The target is a response regulatory domain-containing protein from the Telluria group of bacteria, and the binder is a 94-residue minibinder.

Target sequence: MSTQEPGAAAASPLRVLLLDDDPFMLALLEDMLDDLSERLGSVDVASATSAKAALALVGQAPRDLLVCDLSMPDMDGIEFLRLVAEGHYQGAVVLLSGMDAGVLRAAERLAMAQGLAILGACRKPVAPAALGELVAQALARRGP

Starting binder sequence: MPVRLTPERRRLLEEAFEELRRFLERVRRRRADDPEFYFQVKIFPYRRDGREELVVGGYVRPNDPELREELRRRFGEKIKSPREKPFGVTVYLI

Predicted structure:
């Protein structure tokens, strides 16, 4: 008897990767996703505080949604997005930032030009309702 | 999404923020020799029972049984949703 395969139909968890250099932000986002899972279905969350760690996690397992902070030092978030686009990442992306709206929109357009499916961008502090809407979009995009 | 804040709620948040910050600052002083010790305290939106409200949250590392017990003893009645993580602990007050 084979075990049930990952990714089976409606039972598959949404596979989320969070990238933010602030471990408190990662913990808050994990808690929000946990709360959302009661309404939207199970989620499988991995978190990283650096682009290097995030790339390793993407290489280990496929992801449906990347939630990426653009406020990290050394252009770490932009470099991460460039590299996953070069690797033909097929999932969705949500951008987080403390930056002003103009800078965030510019980063969003750049990522879209690289072929990434950007669902949206949130300014911090992230409201649970805003995150919930974006997660619902990622679920709809991936399908059951 | 707008978060509504009454003067009374603001006072409660400010009191809880300072209470948690002072507590963790005292822990940090006792742990002056631990370079891995780290904490933050913030006010942020939190969703519960279909409502969004501002709460005081704390994050502290390491995930240490003694620290978790201190937090429970000090804040147990005020903690809304304490969560343990592999390398840290989050607590939510009021």
């Amino acid at each position: 008897m084979s075990t049930q395969e990952p990714g089976a139909a409606a039972a598959s968890p949404l596979r989320v990767l969070l990238l933010d250099d602030d471990p408190f932000m990662l913990a808050l986002l994990e808690d929000m996703l946990d709360d959302l899972s009661e309404r939207l279905g199970s989620v499988d969350v991995a978190s990283a505080t650096s682009a290097k760690a995030a790339l390793a996690l993407v290489g280990q397992a496929p992801r449906d949604l990347l939630v990426c902070d653009l406020s990290m030092p050394d252009m770490d978030g932009i470099e991460f997005l460039r590299l996953v686009a070069e690797g033909h990442y097929q999932g969705a992306v949500v951008l987080l930032s403390g930056m002003d709206a103009g800078v965030l929109r510019a980063a969003e357009r750049l990522a879209m030009a690289q072929g990434l499916a950007i669902l949206g961008a949130c300014r911090k502090p992230v409201a649970p309702a805003a995150l919930g809407e974006l997660v619902a979009q990622a679920l709809a995009r991936r399908g059951p | 999404m707008p978060v509504r804040l009454t003067p009374e709620r603001r006072r409660l948040l400010e009191e809880a923020f300072e209470e948690l910050r002072r507590f963790l600052e005292r822990v940090r002083r006792r742990r002056a020799d631990d370079p891995e010790f780290y904490f933050q305290v913030k006010i942020f939106p939190y969703r519960r029972d279909g409502r969004e409200e501002l709460v005081v949250g704390g994050y502290v590392r390491p995930n240490d049984p003694e620290l978790r017990e201190e937090l429970r003893r000090r804040f147990g009645e005020k903690i809304k949703s304490p969560r343990e993580k592999p390398f840290g602990v989050t607590v939510y007050l009021i």

The site lies along a target helix that presents a hydrophobic patch (P23, F24, A27 and L28) followed by an acidic stretch (E30, D31, D34 and D35). D22 sits just before this helix, and the nonpolar segment from P125 to A129 completes the surface. The starting binder meets the site with side chains from four strands.

Each round makes an edit to the baseline, meaning the best design so far. Every gain, loss or tie described here is a computational estimate, as is every structure, and nothing has been measured.

## Round 1: Y46R

The calculation disfavors Y46R, and the starting design remains the baseline. Y46, on the binder's first strand, only grazes target D35 and P128. Arginine might seem a good partner for that aspartate, but the variant cannot be placed reliably on the target. Such faint original contacts do not explain the loss.

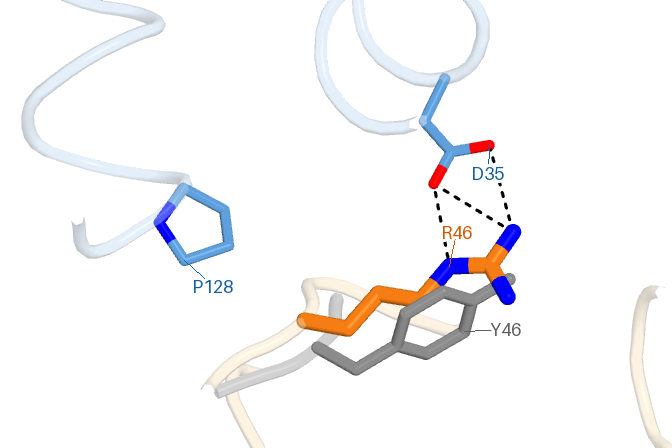
Y46R near target D35 and P128, with the old side chain in gray, the new one in orange and target residues in blue. Throughout, dashed lines are the polar contacts of just the one model drawn; the description keeps to bonds found in a majority of the models.

## Round 2: Y38V

Y38V is also disfavored and is dropped. This first-strand tyrosine lies at the fringe of the site, brushing target D22 and P23. With the smaller, branched valine, no dependable model of the complex emerges. The ring may support the edge of the interface or the binder's own fold, but the contacts leave that open.

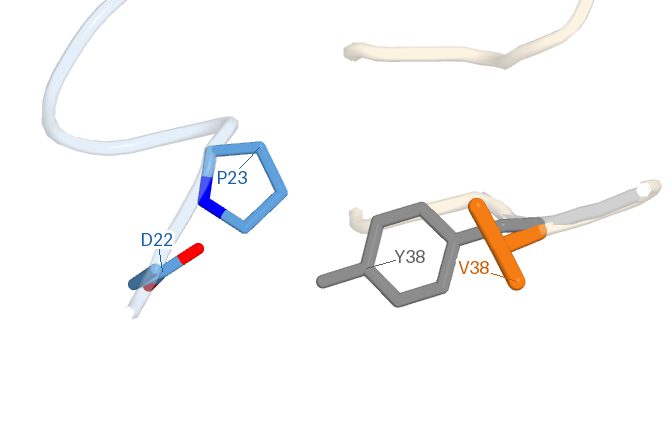
Y38V beside target D22 and P23, with the variant superimposed on the baseline pose.

## Round 3: R83Y

R83Y is strongly disfavored by the calculation, so arginine stays. From the third strand, R83 rests against target D31 and forms salt bridges with D31 and D34. The tyrosine variant has no convincing docked arrangement. A likely reason is that a neutral, rigid ring cannot replace a flexible positive side chain over this acidic stretch.

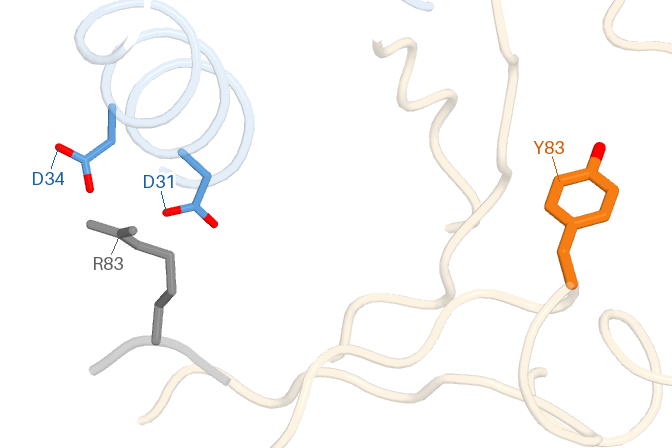
R83Y overlaid on the baseline pose, with target D31 and D34.

## Round 4: F44R

The calculation strongly disfavors F44R, which is discarded. F44, on the first strand, sits against target L28 in the hydrophobic patch. Arginine would bring a charge into nonpolar surroundings, where shedding water is costly. That probably explains why the variant's position on the target becomes uncertain.

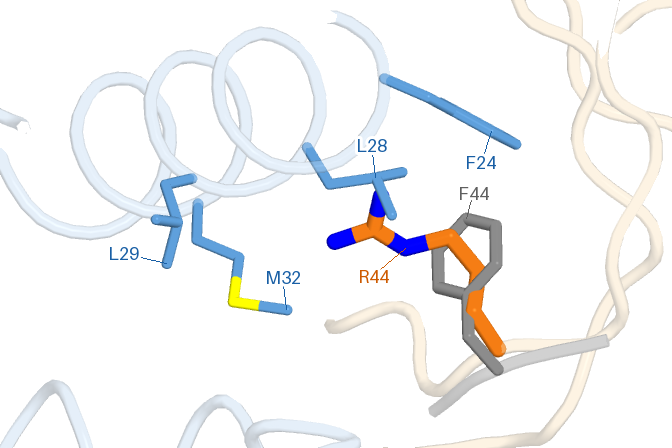
F44R placed on the baseline pose among target F24, L28, L29 and M32.

## Round 5: F87E

F87E is favored by the calculation and enters the baseline. Position 87 lies in a binder loop, and neither side chain keeps up any contact with the target, so the interface offers no direct explanation. Trading a hydrophobic ring for a carboxylate may simply suit a loop that meets water.

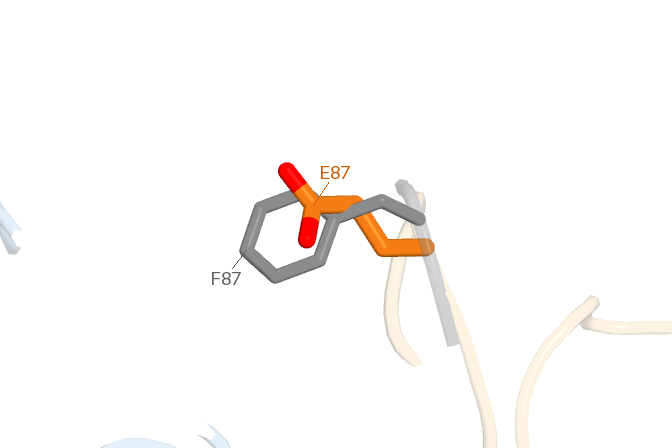
F87E in its binder loop, with no target residue near enough to be drawn.

## Round 6: K85V

K85V is heavily disfavored, leaving the F87E design as the baseline. There, K85 on the third strand lies against target A27 and forms salt bridges with E30 and D31. Lysine seems well matched to this boundary, with a hydrocarbon stem for the alanine and a charged tip for the acids. Valine has neither the reach nor the charge, and the variant yields no reliable complex.

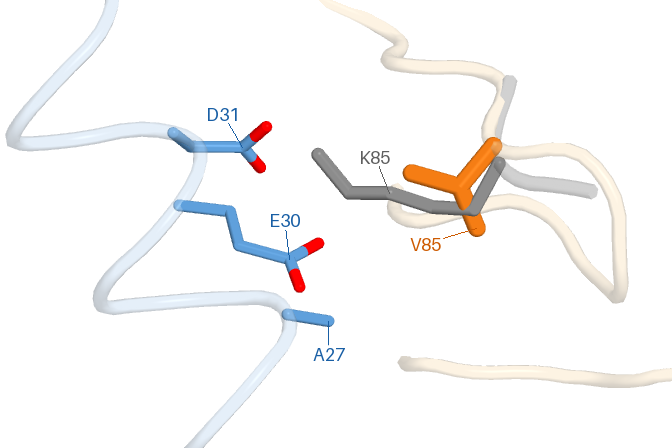
K85V superimposed on the baseline pose, facing target A27, E30 and D31.

## Round 7: G58T

The calculation is roughly neutral on G58T, and glycine is retained. Either residue at this second-strand position only skims target F24. Elsewhere, binder R61 loses its contact with target P23, binder K85 leaves target A27, and binder T90 loses its hydrogen bond to target D31. The threonine appears to be accommodated, though it is unclear why those losses cost so little.

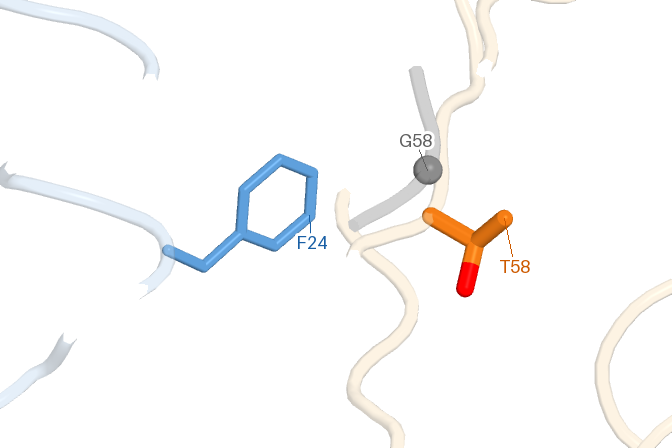
G58T next to target F24.

## Round 8: P45G

P45G is disfavored by the calculation and is not carried forward. The first-strand proline nestles against target P125 and A127, whereas glycine makes only glancing contact with target M32, V126 and P128. Binder R61 also loses its hold on target P23. Removing the ring takes away nonpolar surface and loosens the backbone, and either effect could account for the decline.

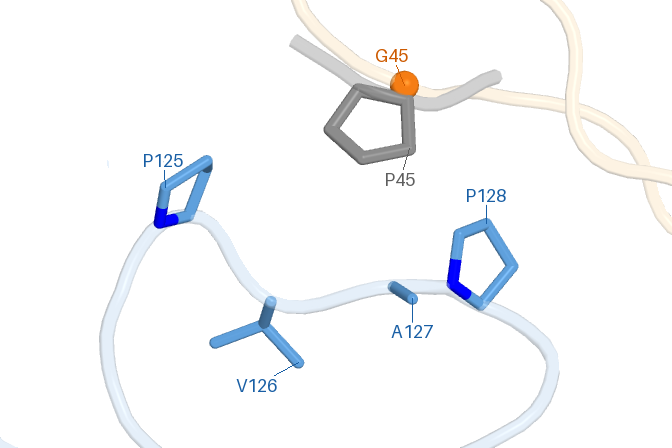
P45G alongside target P125, V126, A127 and P128.

## Round 9: Q40H

With Q40H, the design is strongly disfavored, so the baseline keeps glutamine. Q40, on the first strand, leans on target F24; its hydrogen bond to target D22 in the starting design is already absent from this baseline. The histidine variant cannot be positioned with confidence. Its stiff, broad ring may fit poorly in the space beside F24.

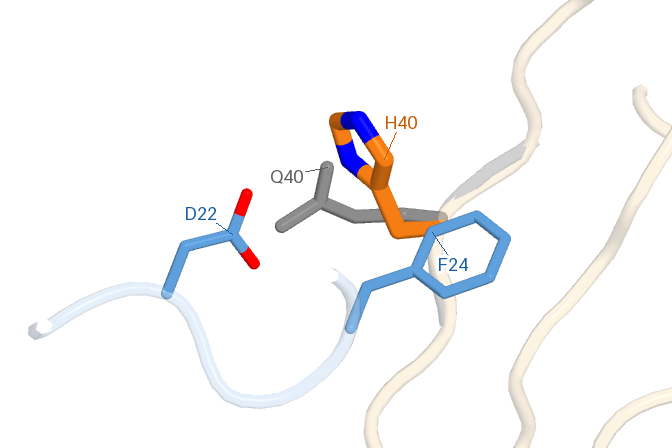
Q40H overlaid on the baseline pose, near target D22 and F24.

## Round 10: V41Q

The calculation favors V41Q, making the baseline F87E+V41Q. At this first-strand position, valine and glutamine alike scarcely reach target F24. Meanwhile, binder R47 comes close to the similarly charged target R39, and binder Y38 loses the packing against target P23 that it had in the preceding baseline. Neither shift looks helpful, so the contacts do not explain the gain.

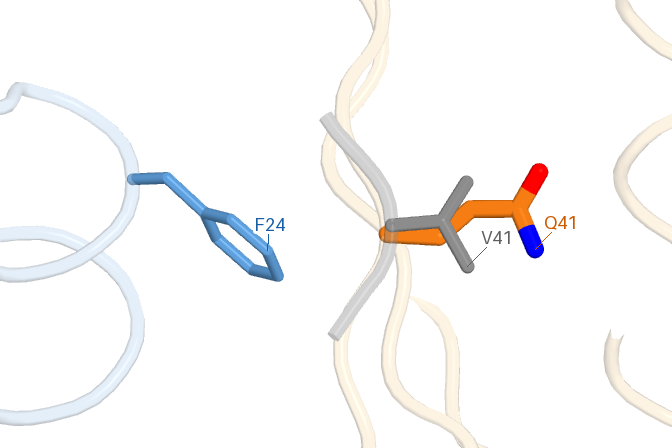
V41Q shown with target F24.

## Round 11: F44L

F44L is favored, and the baseline becomes F87E+V41Q+F44L. Leucine sits against target L28, as phenylalanine did. The gain comes even though salt bridges disappear between binder K42 and target D22 and between binder K85 and target E30. Taken with F44R, this suggests that the position needs hydrophobic character, and that a smaller aliphatic group fits better than an aromatic ring.

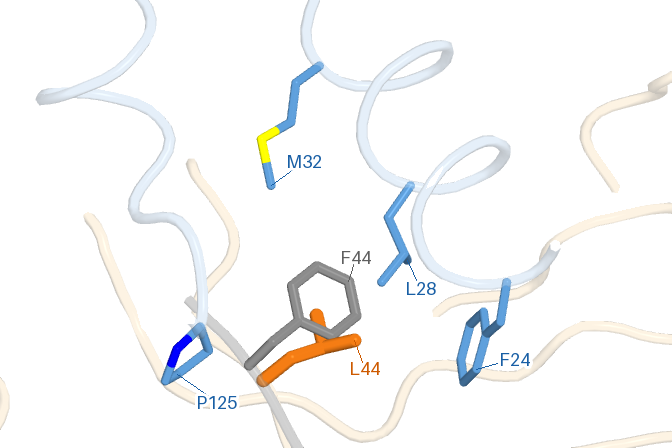
F44L among target F24, L28, M32 and P125.

## Round 12: Y92S

Y92S is disfavored by a wide margin and is set aside. On the fourth strand, Y92 lies against target L28 and D31 and hydrogen-bonds to D31, spanning the nonpolar and acidic parts of the helix. The serine variant has no trustworthy placement. Serine keeps a hydroxyl, but it is probably too short to deliver it to D31 or to cover L28.

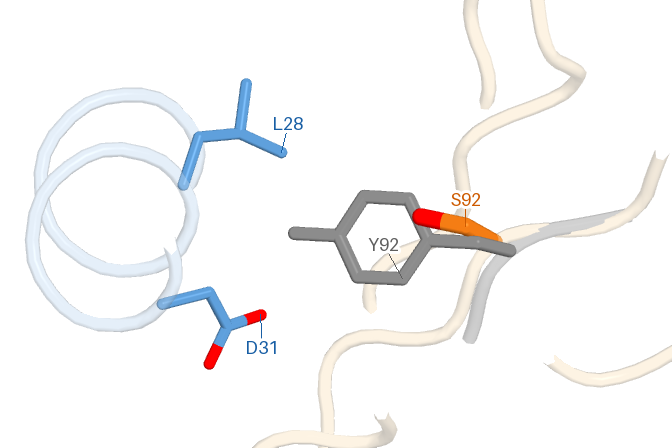
Y92S placed on the baseline pose, with target L28 and D31.

## Round 13: P82M

The calculation favors P82M, which joins F87E+V41Q+F44L in the baseline. Neither proline nor methionine at this third-strand position has a lasting target contact, but nearby binder residues change partners. K85 regains its salt bridge with target E30, while R83 gives up its bridges to target D31 and D34 and is found paired with D35. Releasing proline's backbone constraint may let the strand settle differently along the acidic stretch.

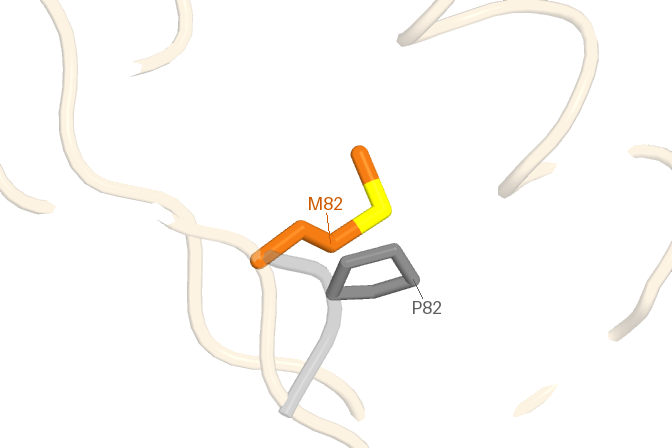
P82M on the binder, with no target residue close enough to appear.

## Round 14: Y59F

Y59F is strongly disfavored by the calculation, so tyrosine stays. From the second strand, Y59 covers target P23, F24 and A27. With phenylalanine, the binder adopts a different pose in which the ring meets target F24, M25 and P125. Only a hydroxyl has been removed, and it has no identified hydrogen bond to the target. It may help orient the ring by preferring a water-exposed edge.

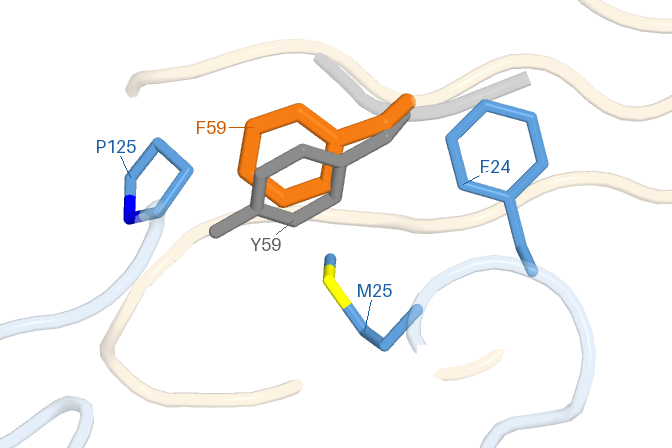
Y59F with target F24, M25 and P125, the baseline binder superimposed on the new pose.

## Round 15: Y59R

The calculation heavily disfavors Y59R as well, and the baseline is unchanged. A flexible, charged side chain replaces the ring over target P23, F24 and A27, and no credible docking remains. Together, the edits at binder position 59 suggest that this spot prefers a flat ring with a polar tip, a combination that neither replacement supplies in the way tyrosine does.

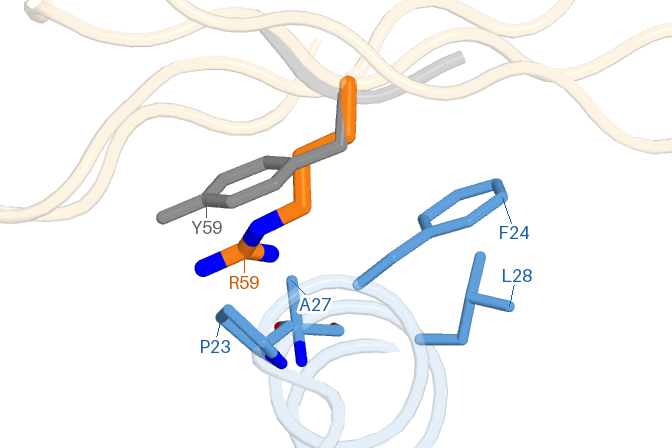
Y59R overlaid on the baseline pose, beside target P23, F24, A27 and L28.

## Round 16: E52D

E52D comes out about neutral and is not adopted. Like glutamate, aspartate on the second strand rests against target P128 and A129 and hydrogen-bonds to the backbone of A129. These residues begin a helix, where free backbone NH groups welcome a carboxylate. Either side-chain length apparently reaches well enough.

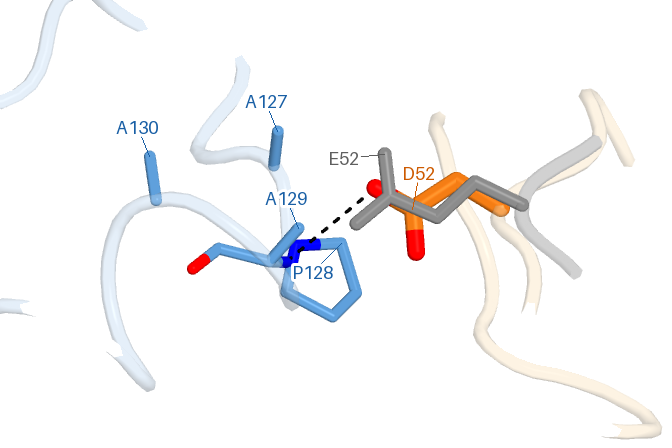
E52D near target A127, P128, A129 and A130.

## Round 17: Q40S

The calculation is essentially indifferent to Q40S, so glutamine remains. Serine preserves the contact with target F24 despite being shorter. Set against Q40H, this suggests that the position tolerates a small or flexible polar side chain more readily than a rigid ring.

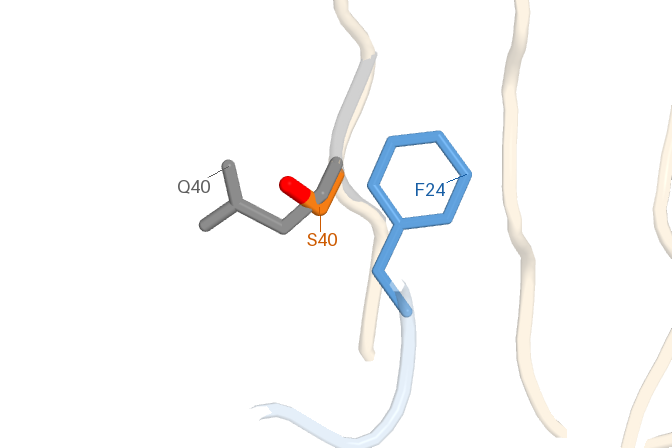
Q40S beside target F24.

## The resulting design

The best design overall is V41Q+F44L+P82M+F87E, which the calculation strongly favors over the start. Of its edited residues, only L44 packs directly against the target.

Final binder sequence: MPVRLTPERRRLLEEAFEELRRFLERVRRRRADDPEFYFQQKILPYRRDGREELVVGGYVRPNDPELREELRRRFGEKIKSMREKPEGVTVYLI

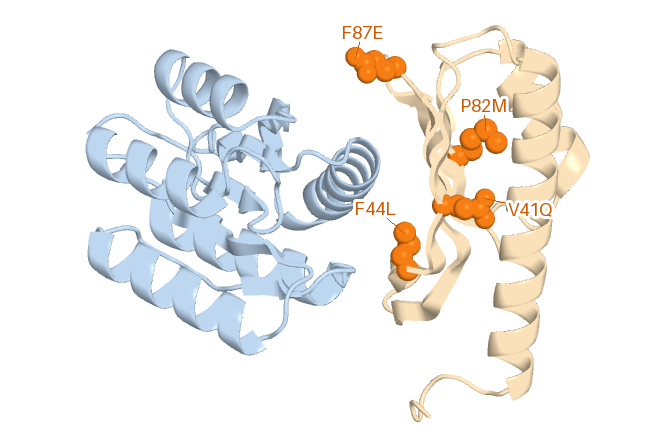
The whole final complex, with the target in pale blue, the binder in pale orange and side chains that differ from the start as orange spheres.

## What this target wants

Over the hydrophobic patch, the predictions favor leucine at binder position 44 against target L28, and tyrosine at 59 across target P23, F24 and A27. Beside target F24, binder position 40 accepts glutamine or serine. Binder K42 and R61 also touch this patch, though neither is varied here. Along the target segment from P125 to A129, the predictions favor proline at binder position 45 and accept either acidic residue at 52.

Along the acidic stretch, they favor long positive side chains at binder positions 83 and 85. In the final model, R83 pairs with target D35 and hydrogen-bonds to the backbone of D31, while K85 pairs with target E30 and D31. Binder Y92 and T90 also hydrogen-bond to target D31, with the tyrosine ring extending over L28. Away from close contact, the predictions prefer binder Q41, M82 and E87, for less certain reasons.

The edits to avoid, on these predictions, are arginine at binder position 44, histidine at 40, glycine at 45, serine at 92, phenylalanine or arginine at 59, and the uncharged replacements tried at 83 and 85. Binder Y38 and Y46 are also better kept than changed to valine and arginine, respectively, even though they only brush the target.